Designing a minibinder for the membrane protein YfbV

How can one small protein complement a surface that is part oily and part charged? That is the problem posed by this site on the UPF0208 membrane protein YfbV from Idiomarinaceae, where hydrophobic helix faces lie beside charged side chains and a partly polar loop. Every statement about binding here rests on computed structures and outcomes, not on laboratory measurement.

Target sequence: MSRSFFAVLRDGKRYADKWPHHSVVAAMAESRIIPITRKAISWTPGIAVLNAALTWQFMPQEQLAPGLMLSLIMLSLPLQGLYWLGWRSRQPLKPMLRNWYKELRDKLRKQGVECQPQGEKGPEYMDLAIILRKALETLPPEEH

Starting binder, 71 residues: SFFAHYFRNMAKAAKLMEVEEPLIPLPREYHRAGPPRSPARQRVLERLARAYRAAGLEDPFEDFKRLAAQD

The two are predicted to dock like this:
Amino acid sequence: MSRSFFAVLRDGKRYADKWPHHSVVAAMAESRIIPITRKAISWTPGIAVLNAALTWQFMPQEQLAPGLMLSLIMLSLPLQGLYWLGWRSRQPLKPMLRNWYKELRDKLRKQGVECQPQGEKGPEYMDLAIILRKALETLPPEEH
Amino acid sequence: SFFAHYFRNMAKAAKLMEVEEPLIPLPREYHRAGPPRSPARQRVLERLARAYRAAGLEDPFEDFKRLAAQD
Repeated sequence: MSRSFFAVLRDGKRYADKWPHHSVVAAMAESRIIPITRKAISWTPGIAVLNAALTWQFMPQEQLAPGLMLSLIMLSLPLQGLYWLGWRSRQPLKPMLRNWYKELRDKLRKQGVECQPQGEKGPEYMDLAIILRKALETLPPEEH
Repeated sequence: SFFAHYFRNMAKAAKLMEVEEPLIPLPREYHRAGPPRSPARQRVLERLARAYRAAGLEDPFEDFKRLAAQD
């Protein structure tokens, strides 16, 4: 069953909340997309409301539609970021990342920590974020 | 402005996705190479710098260095 638009956004927020803030993932796009998406969530509604208010108050009638459309475009930016994250979170891991997940899982099992992937066809990107967070809390840096 | 910053970061993320496979294992190699400030870590850091520079990704490399200093 396909996910609704809002379910994808919810998954994106979950993924962003689990993604570790650590140099070991600095090469992954999530480490750039997550912070800028959070900033867009914080700043974009205020900027869009201000633009809409100024357009309504000061612009001629023929410019109202373009001005208000700009506000809607501004509001779409944080949604695009969350949507990509939610879509990405449920994708199966690429082979290199799947091997990394398995290495971490095996190391954590030796420490008595169990990890069960949520994906039916194998580990997904969300599962990598979860296991990395556990590994960073449990294992020494050289084993990550 | 904020929107220029936003689109610049999204462009860098897209570039990372294009070239990510050779870059993903390098931070792990950095951490596995030895203790902080060892010659082995410095060699991996130089490899990281060359790989990021060749891909045009110097800002993500600076972010890696900042995060690694906190680890």

Each mutant is built on the best design so far, called the reference, and is compared with it.

1. In the binder's first helix, Lys12 lies against target Arg32, and in its third, Leu67 rests on target His21, His22 and Ser23. What happens to binding if K12D and L67Q are introduced? Result: Predicted binding increases greatly, and this mutant becomes the reference. Asp12 forms a salt bridge with target Arg32, while Gln67 stays against His22 and Ser23. Replacing repulsion with attraction probably helps, and glutamine may suit the polar loop, but their shares cannot be separated.

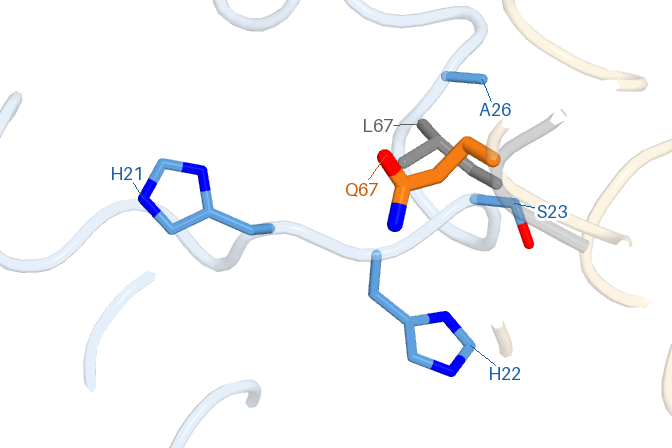
L67Q beside target His21, His22, Ser23 and Ala26, with the old side chain gray, the new one orange and target residues blue. Here and below, any dashes link polar atoms that lie close in one sampled model; the text goes by what most predictions agree on, which may be fewer bonds.

2. Binder Asn9, in the first helix, hydrogen-bonds to target Arg32 and touches Ile36. Does N9L reduce affinity? Result: Yes, predicted affinity decreases, so the reference stands. Leucine keeps the Ile36 contact but cannot make the hydrogen bond, and binder His5 and Met10 lose their contacts with target Ile36 and Ile33. This position seems to need a polar partner for the arginine.

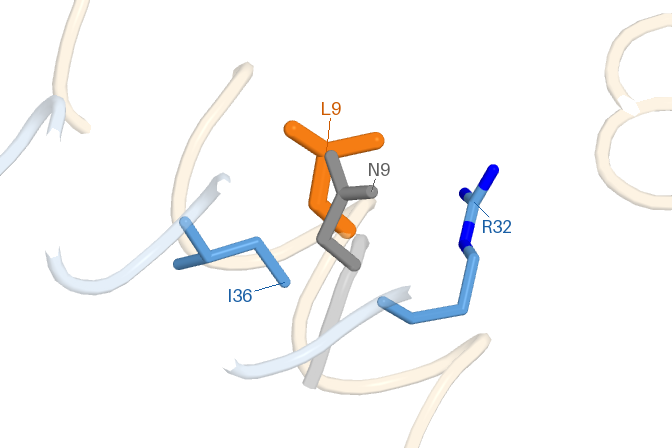
N9L with target Arg32 and Ile36.

3. Binder Leu23, in the first helix, only grazes target Ala27, as third-helix Ala68 does target Ser23. Is a mutant with L23I and A68I at least as good as the reference? Result: No, it is predicted to fall short and is set aside. Neither isoleucine makes firmer contact, while binder Arg28 loses touch with target Val24, and binder His31 and Asp71 lose interactions with target His22. The beta-branched side chains may sit awkwardly in their helices, though either could be responsible.

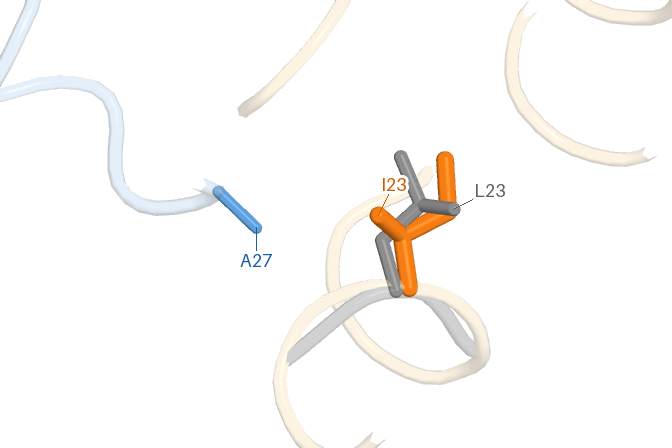
L23I near target Ala27.

4. Binder Pro27, in the first helix, sits against target Val24 and Ala27. Is P27I predicted to strengthen or weaken binding? Result: It is predicted to strengthen it, and the substitution is carried forward. Ile27 touches the same residues, and binder Glu20 gains a hydrogen bond to target Tyr125, although it also nears the like-charged Glu30. Isoleucine may fit this nonpolar patch better while restoring the backbone hydrogen-bond donor that proline lacks.

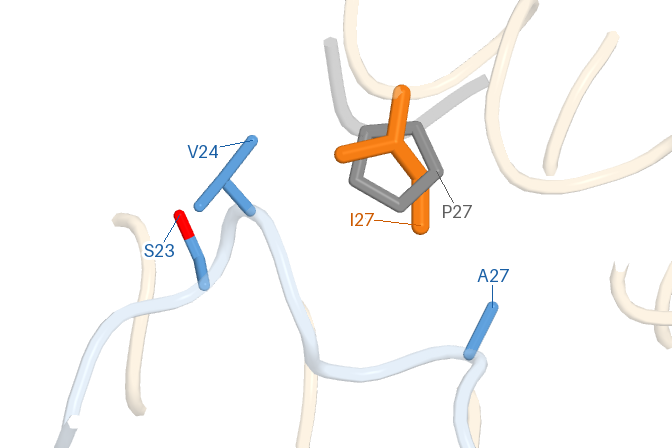
P27I with target Ser23, Val24 and Ala27.

5. Along the first helix, binder Leu16 contacts target Ala27, Ala29 and Arg32. Binder Arg28 lies on target Trp100 near Lys107, pairs with Glu103 and hydrogen-bonds to the His144 backbone. What affinity change is expected from L16K with R28L? Result: A large predicted decrease, so neither is kept. Leu28 retains only Trp100. Lys16 hydrogen-bonds to the target's Ala26 backbone but brings positive charge close to its Arg32. That repulsion is a plausible cause, although this pair alone cannot establish it.

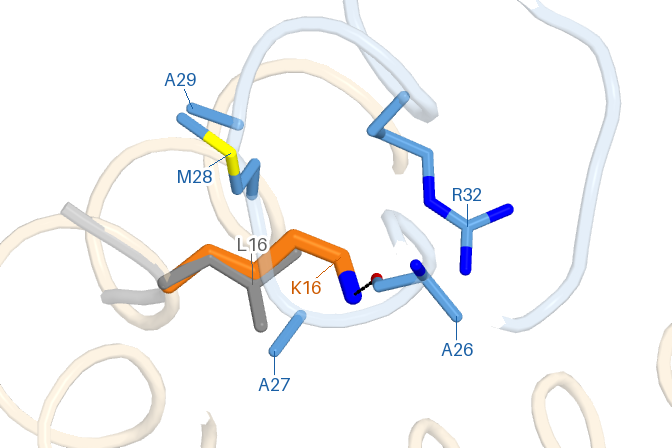
L16K with target Ala26, Ala27, Met28, Ala29 and Arg32.

6. Binder Ile24, in the first helix, nestles against target Met28, Met96 and Trp100, while binder Arg37, in a loop, has no lasting target contact. Are I24V and R37G together likely to strengthen binding? Result: Yes, predicted binding improves, and both enter the reference. Val24 keeps Met96 and Trp100, Gly37 stays out of contact, and binder Ile27 now reaches target Ala26. A smaller side chain might let the helix settle, or glycine might relax the loop.

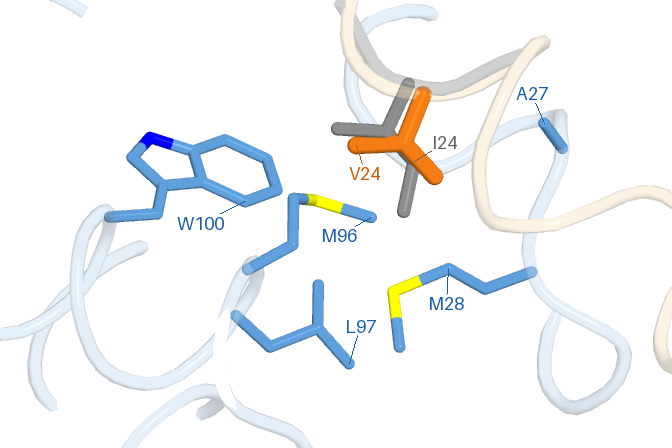
I24V among target Ala27, Met28, Met96, Leu97 and Trp100.

7. In the first helix, binder Glu21 just brushes target Met96, and binder His31 hydrogen-bonds to target Ser23 and leans on Val24. What happens to binding with E21G and H31S? Result: Predicted binding decreases, and the reference is unchanged. Gly21 remains marginal, while Ser31 loses both partners and only skims target Pro141. Serine may be too short to reach the loop, but glycine also removes a charge and can loosen a helix.

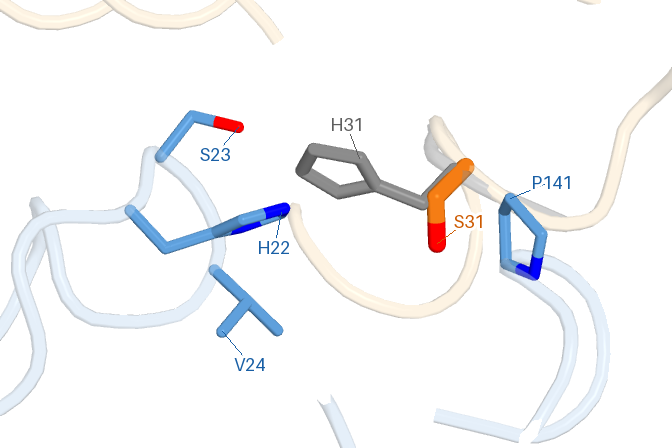
H31S with target His22, Ser23, Val24 and Pro141.

8. The binder's own Arg32, late in the first helix, touches target Glu142. Does R32G reduce affinity? Result: No, predicted affinity seems steady, and the reference is retained. Gly32 hardly reaches Glu142, which suggests that the arginine's contact contributes little despite the opposite charges.

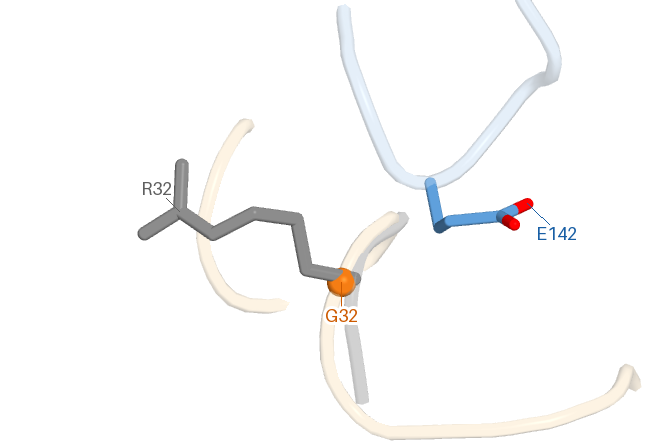
Binder R32G near target Glu142.

9. Binder Leu16 meets target Ala27, Ala29 and Arg32, and binder Val24 meets target Met96 and Trp100. Does a mutant with L16F and V24M at least equal the reference? Result: Yes, it roughly matches it in predicted binding, without replacing it. Phe16 keeps Ala27 and Arg32 but loses Ala29, while Met24 adds target Ala27 and Met28. Both positions appear to accept larger hydrophobic groups, unless a gain at one hides a loss at the other.

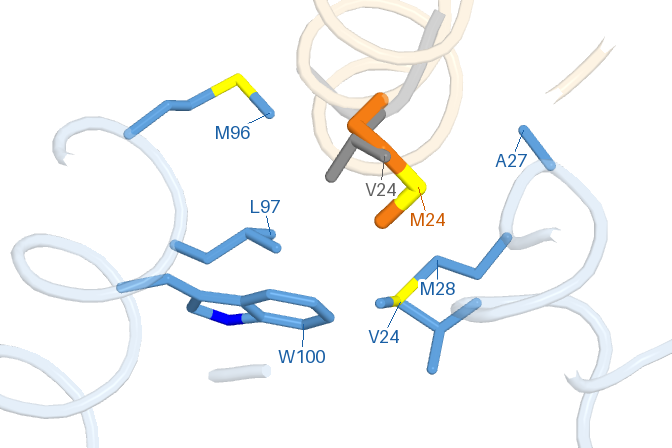
Binder V24M among target Val24, Ala27, Met28, Met96, Leu97 and Trp100.

10. Binder Glu21 has only glancing contact with target Met96, as does second-helix Tyr52 with target Ala26 and Ala27. Are E21S and Y52W predicted to strengthen or weaken binding? Result: They are predicted to weaken it and are dropped. Ser21 lies at the fringe of target Lys94 and Met96, Trp52 presses on Ala26, and binder Gln67 loses target His22. Either the lost negative charge or the bulkier ring could be the cause.

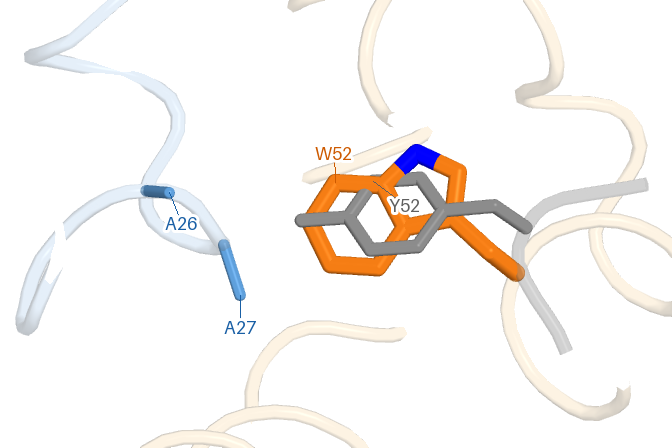
Y52W beside target Ala26 and Ala27.

11. Binder Tyr6, early in the first helix, rests on target Ile36, Ala40 and Leu77 and hydrogen-bonds to the Leu77 backbone. What is the expected affinity change for Y6F? Result: None to speak of is predicted, so tyrosine stays. Phe6 keeps the same nonpolar neighbors without the hydrogen bond, suggesting that the ring matters more than its hydroxyl.

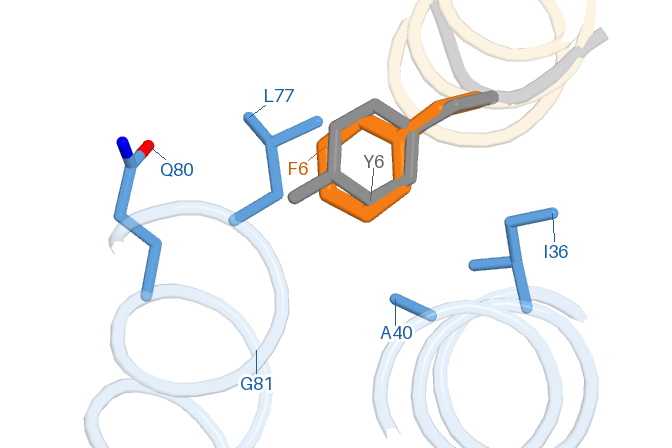
Y6F with target Ile36, Ala40, Leu77, Gln80 and Gly81.

12. Binder Glu21 sits at the edge of the interface, scarcely touching target Met96. Is E21K likely to strengthen binding? Result: No, it is predicted to weaken it greatly and is not kept. Lys21 is just as peripheral, so its direct contacts do not explain the loss. Elsewhere, binder Asn9 and Pro60 lose interactions with target Arg32. Since every mutant lacking Glu21 fares worse, its charge may matter at a distance, perhaps through target Lys94.

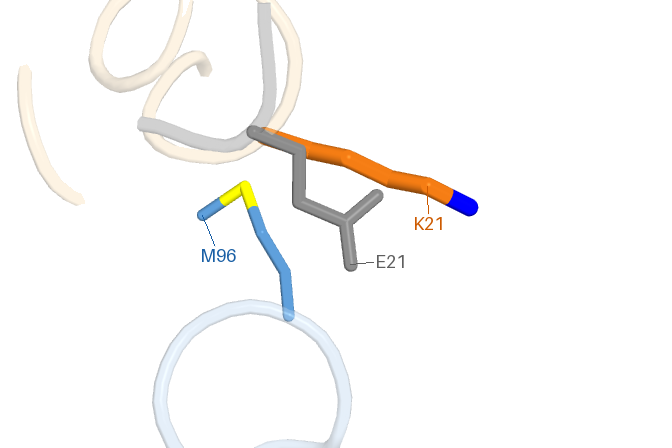
E21K near target Met96.

13. Binder Phe64, in the third helix, lies against target Ser23 and Ala26. What happens to binding if F64S is introduced? Result: Predicted binding decreases sharply, and the reference holds. Ser64 makes no consistent target contact, and the first helix shifts too, with binder Asn9 losing its hydrogen bond to target Arg32. The ring probably braces the binder against the loop in a way that serine cannot.

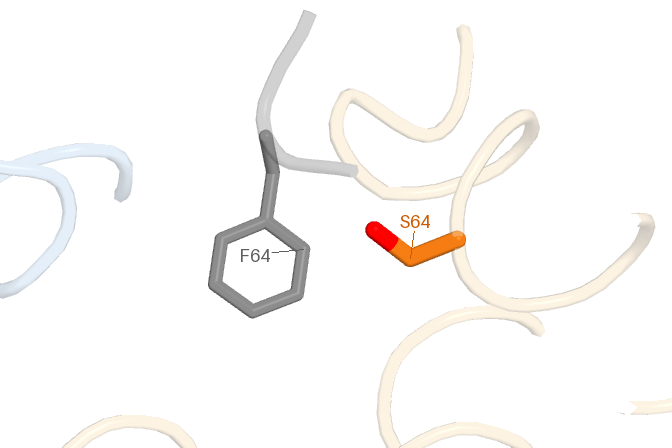
F64S, with the old binder laid onto the new pose and no target residue close enough to draw.

14. Binder Ala13, in the first helix, fits against target Ala29 and Ile33, and binder Gln67 against target His22 and Ser23. Do A13Q and Q67Y reduce affinity? Result: Yes, predicted affinity falls steeply, and both are discarded. Gln13 touches target Ile33 and Trp84, and Tyr67 adds target His21, Ala26 and Ser31, including a hydrogen bond to the Ser31 backbone. Yet binder Leu16, Met17 and Val24 each lose packing, so either larger residue may be prying the first helix out of place.

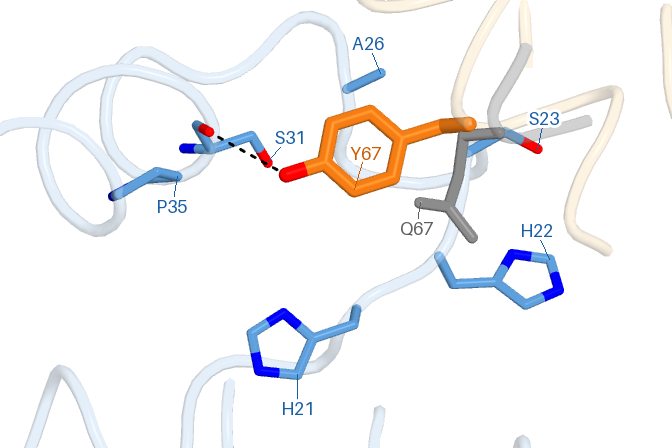
Q67Y with target His21, His22, Ser23, Ala26, Ser31 and Pro35.

15. Binder Pro25, in the first helix, touches target Met96, and binder Tyr52 skims target Ala26 and Ala27. Does a mutant with P25A and Y52F measure up to the reference? Result: Yes, it is predicted to be about equal, and the reference remains. Ala25 only brushes Met96 and Phe52 only brushes Ala27, while binder Glu20 gains contact with target Lys94 and Leu97. Neither the proline ring nor the tyrosine hydroxyl appears essential.

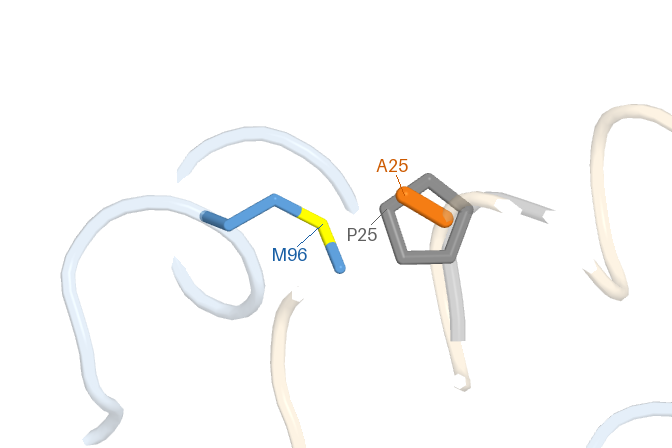
P25A beside target Met96.

16. The ring of binder Phe64 covers target Ser23 and Ala26. Is F64Y predicted to strengthen or weaken binding? Result: It is predicted to weaken it greatly, so phenylalanine stays. Tyr64 keeps Ala26 but loses Ser23, and binder Asn9 again loses its hydrogen bond to target Arg32. The added hydroxyl may have no room here, or be costly to bury without a partner.

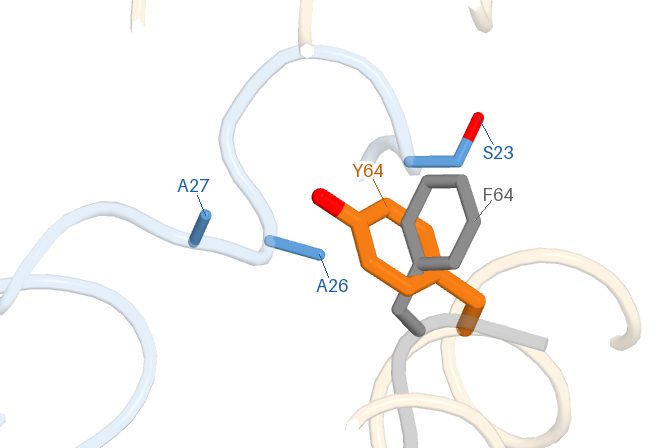
F64Y with target Ser23, Ala26 and Ala27.

17. Binder Met17, in the first helix, contacts target Ala29 and Trp84, while binder Arg28 engages target Trp100, Glu103 and the His144 backbone, close to Lys107. What affinity change is expected from M17I with R28L? Result: Essentially none is predicted, and neither is adopted. Ile17 keeps both partners, and Leu28 keeps only Trp100. Relief from Lys107 repulsion may offset the lost polar bonds. Unless M17I compensates, this points to L16K as the main liability in mutant 5.

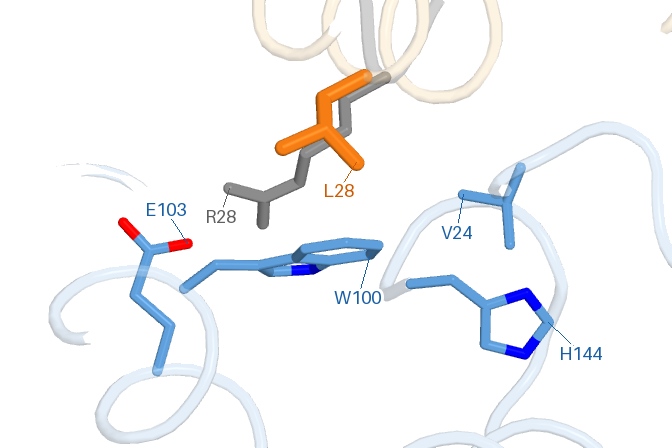
R28L with target Val24, Trp100, Glu103 and His144.

The best design overall is mutant 6, which carries K12D, I24V, P27I, R37G and L67Q. It ranks far above the start in predicted binding, and its interface is modelled with confidence.

Final sequence: SFFAHYFRNMADAAKLMEVEEPLVPLIREYHRAGPPGSPARQRVLERLARAYRAAGLEDPFEDFKRQAAQD

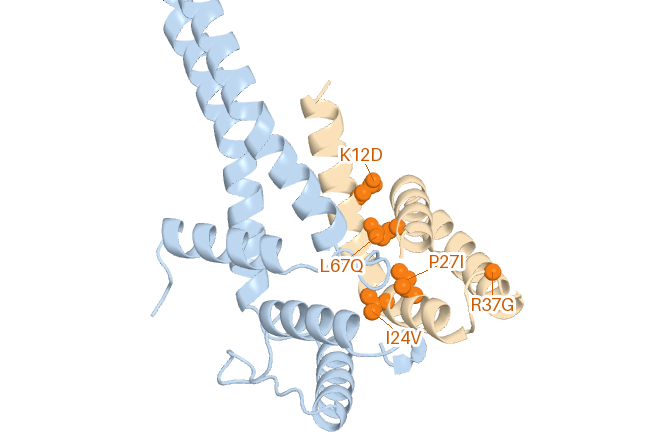
The whole final complex, with the target pale blue, the binder pale orange and the side chains that differ from the start as orange spheres.

What does this target want from a binder? The predictions favor a long helix with a hydrophobic face. Binder Phe2 and Phe3, which are not varied here, cover target residues including Trp43, Ile47 and Leu77. The face continues with an aromatic ring at position 6, nonpolar side chains at 16, 17 and 24, and isoleucine rather than proline at 27. Around target Arg32, the favored partners are polar or acidic: binder Asn9, Asp12 and the untested Asp63. Against the target loop from His22 to Ala26, the predictions strongly prefer Phe64 to serine or tyrosine, with His31 and Gln67 supported only by paired substitutions. They also favor keeping binder Glu21, despite its slight contact.

Binder positions 25, 28 and 32 appear more forgiving. The predictions argue against lysine at 21 and leucine at 9 and, less certainly, against positive charge at 12 or 16 and added bulk at 13 or 67, where new contacts may come at the expense of the helix's overall fit.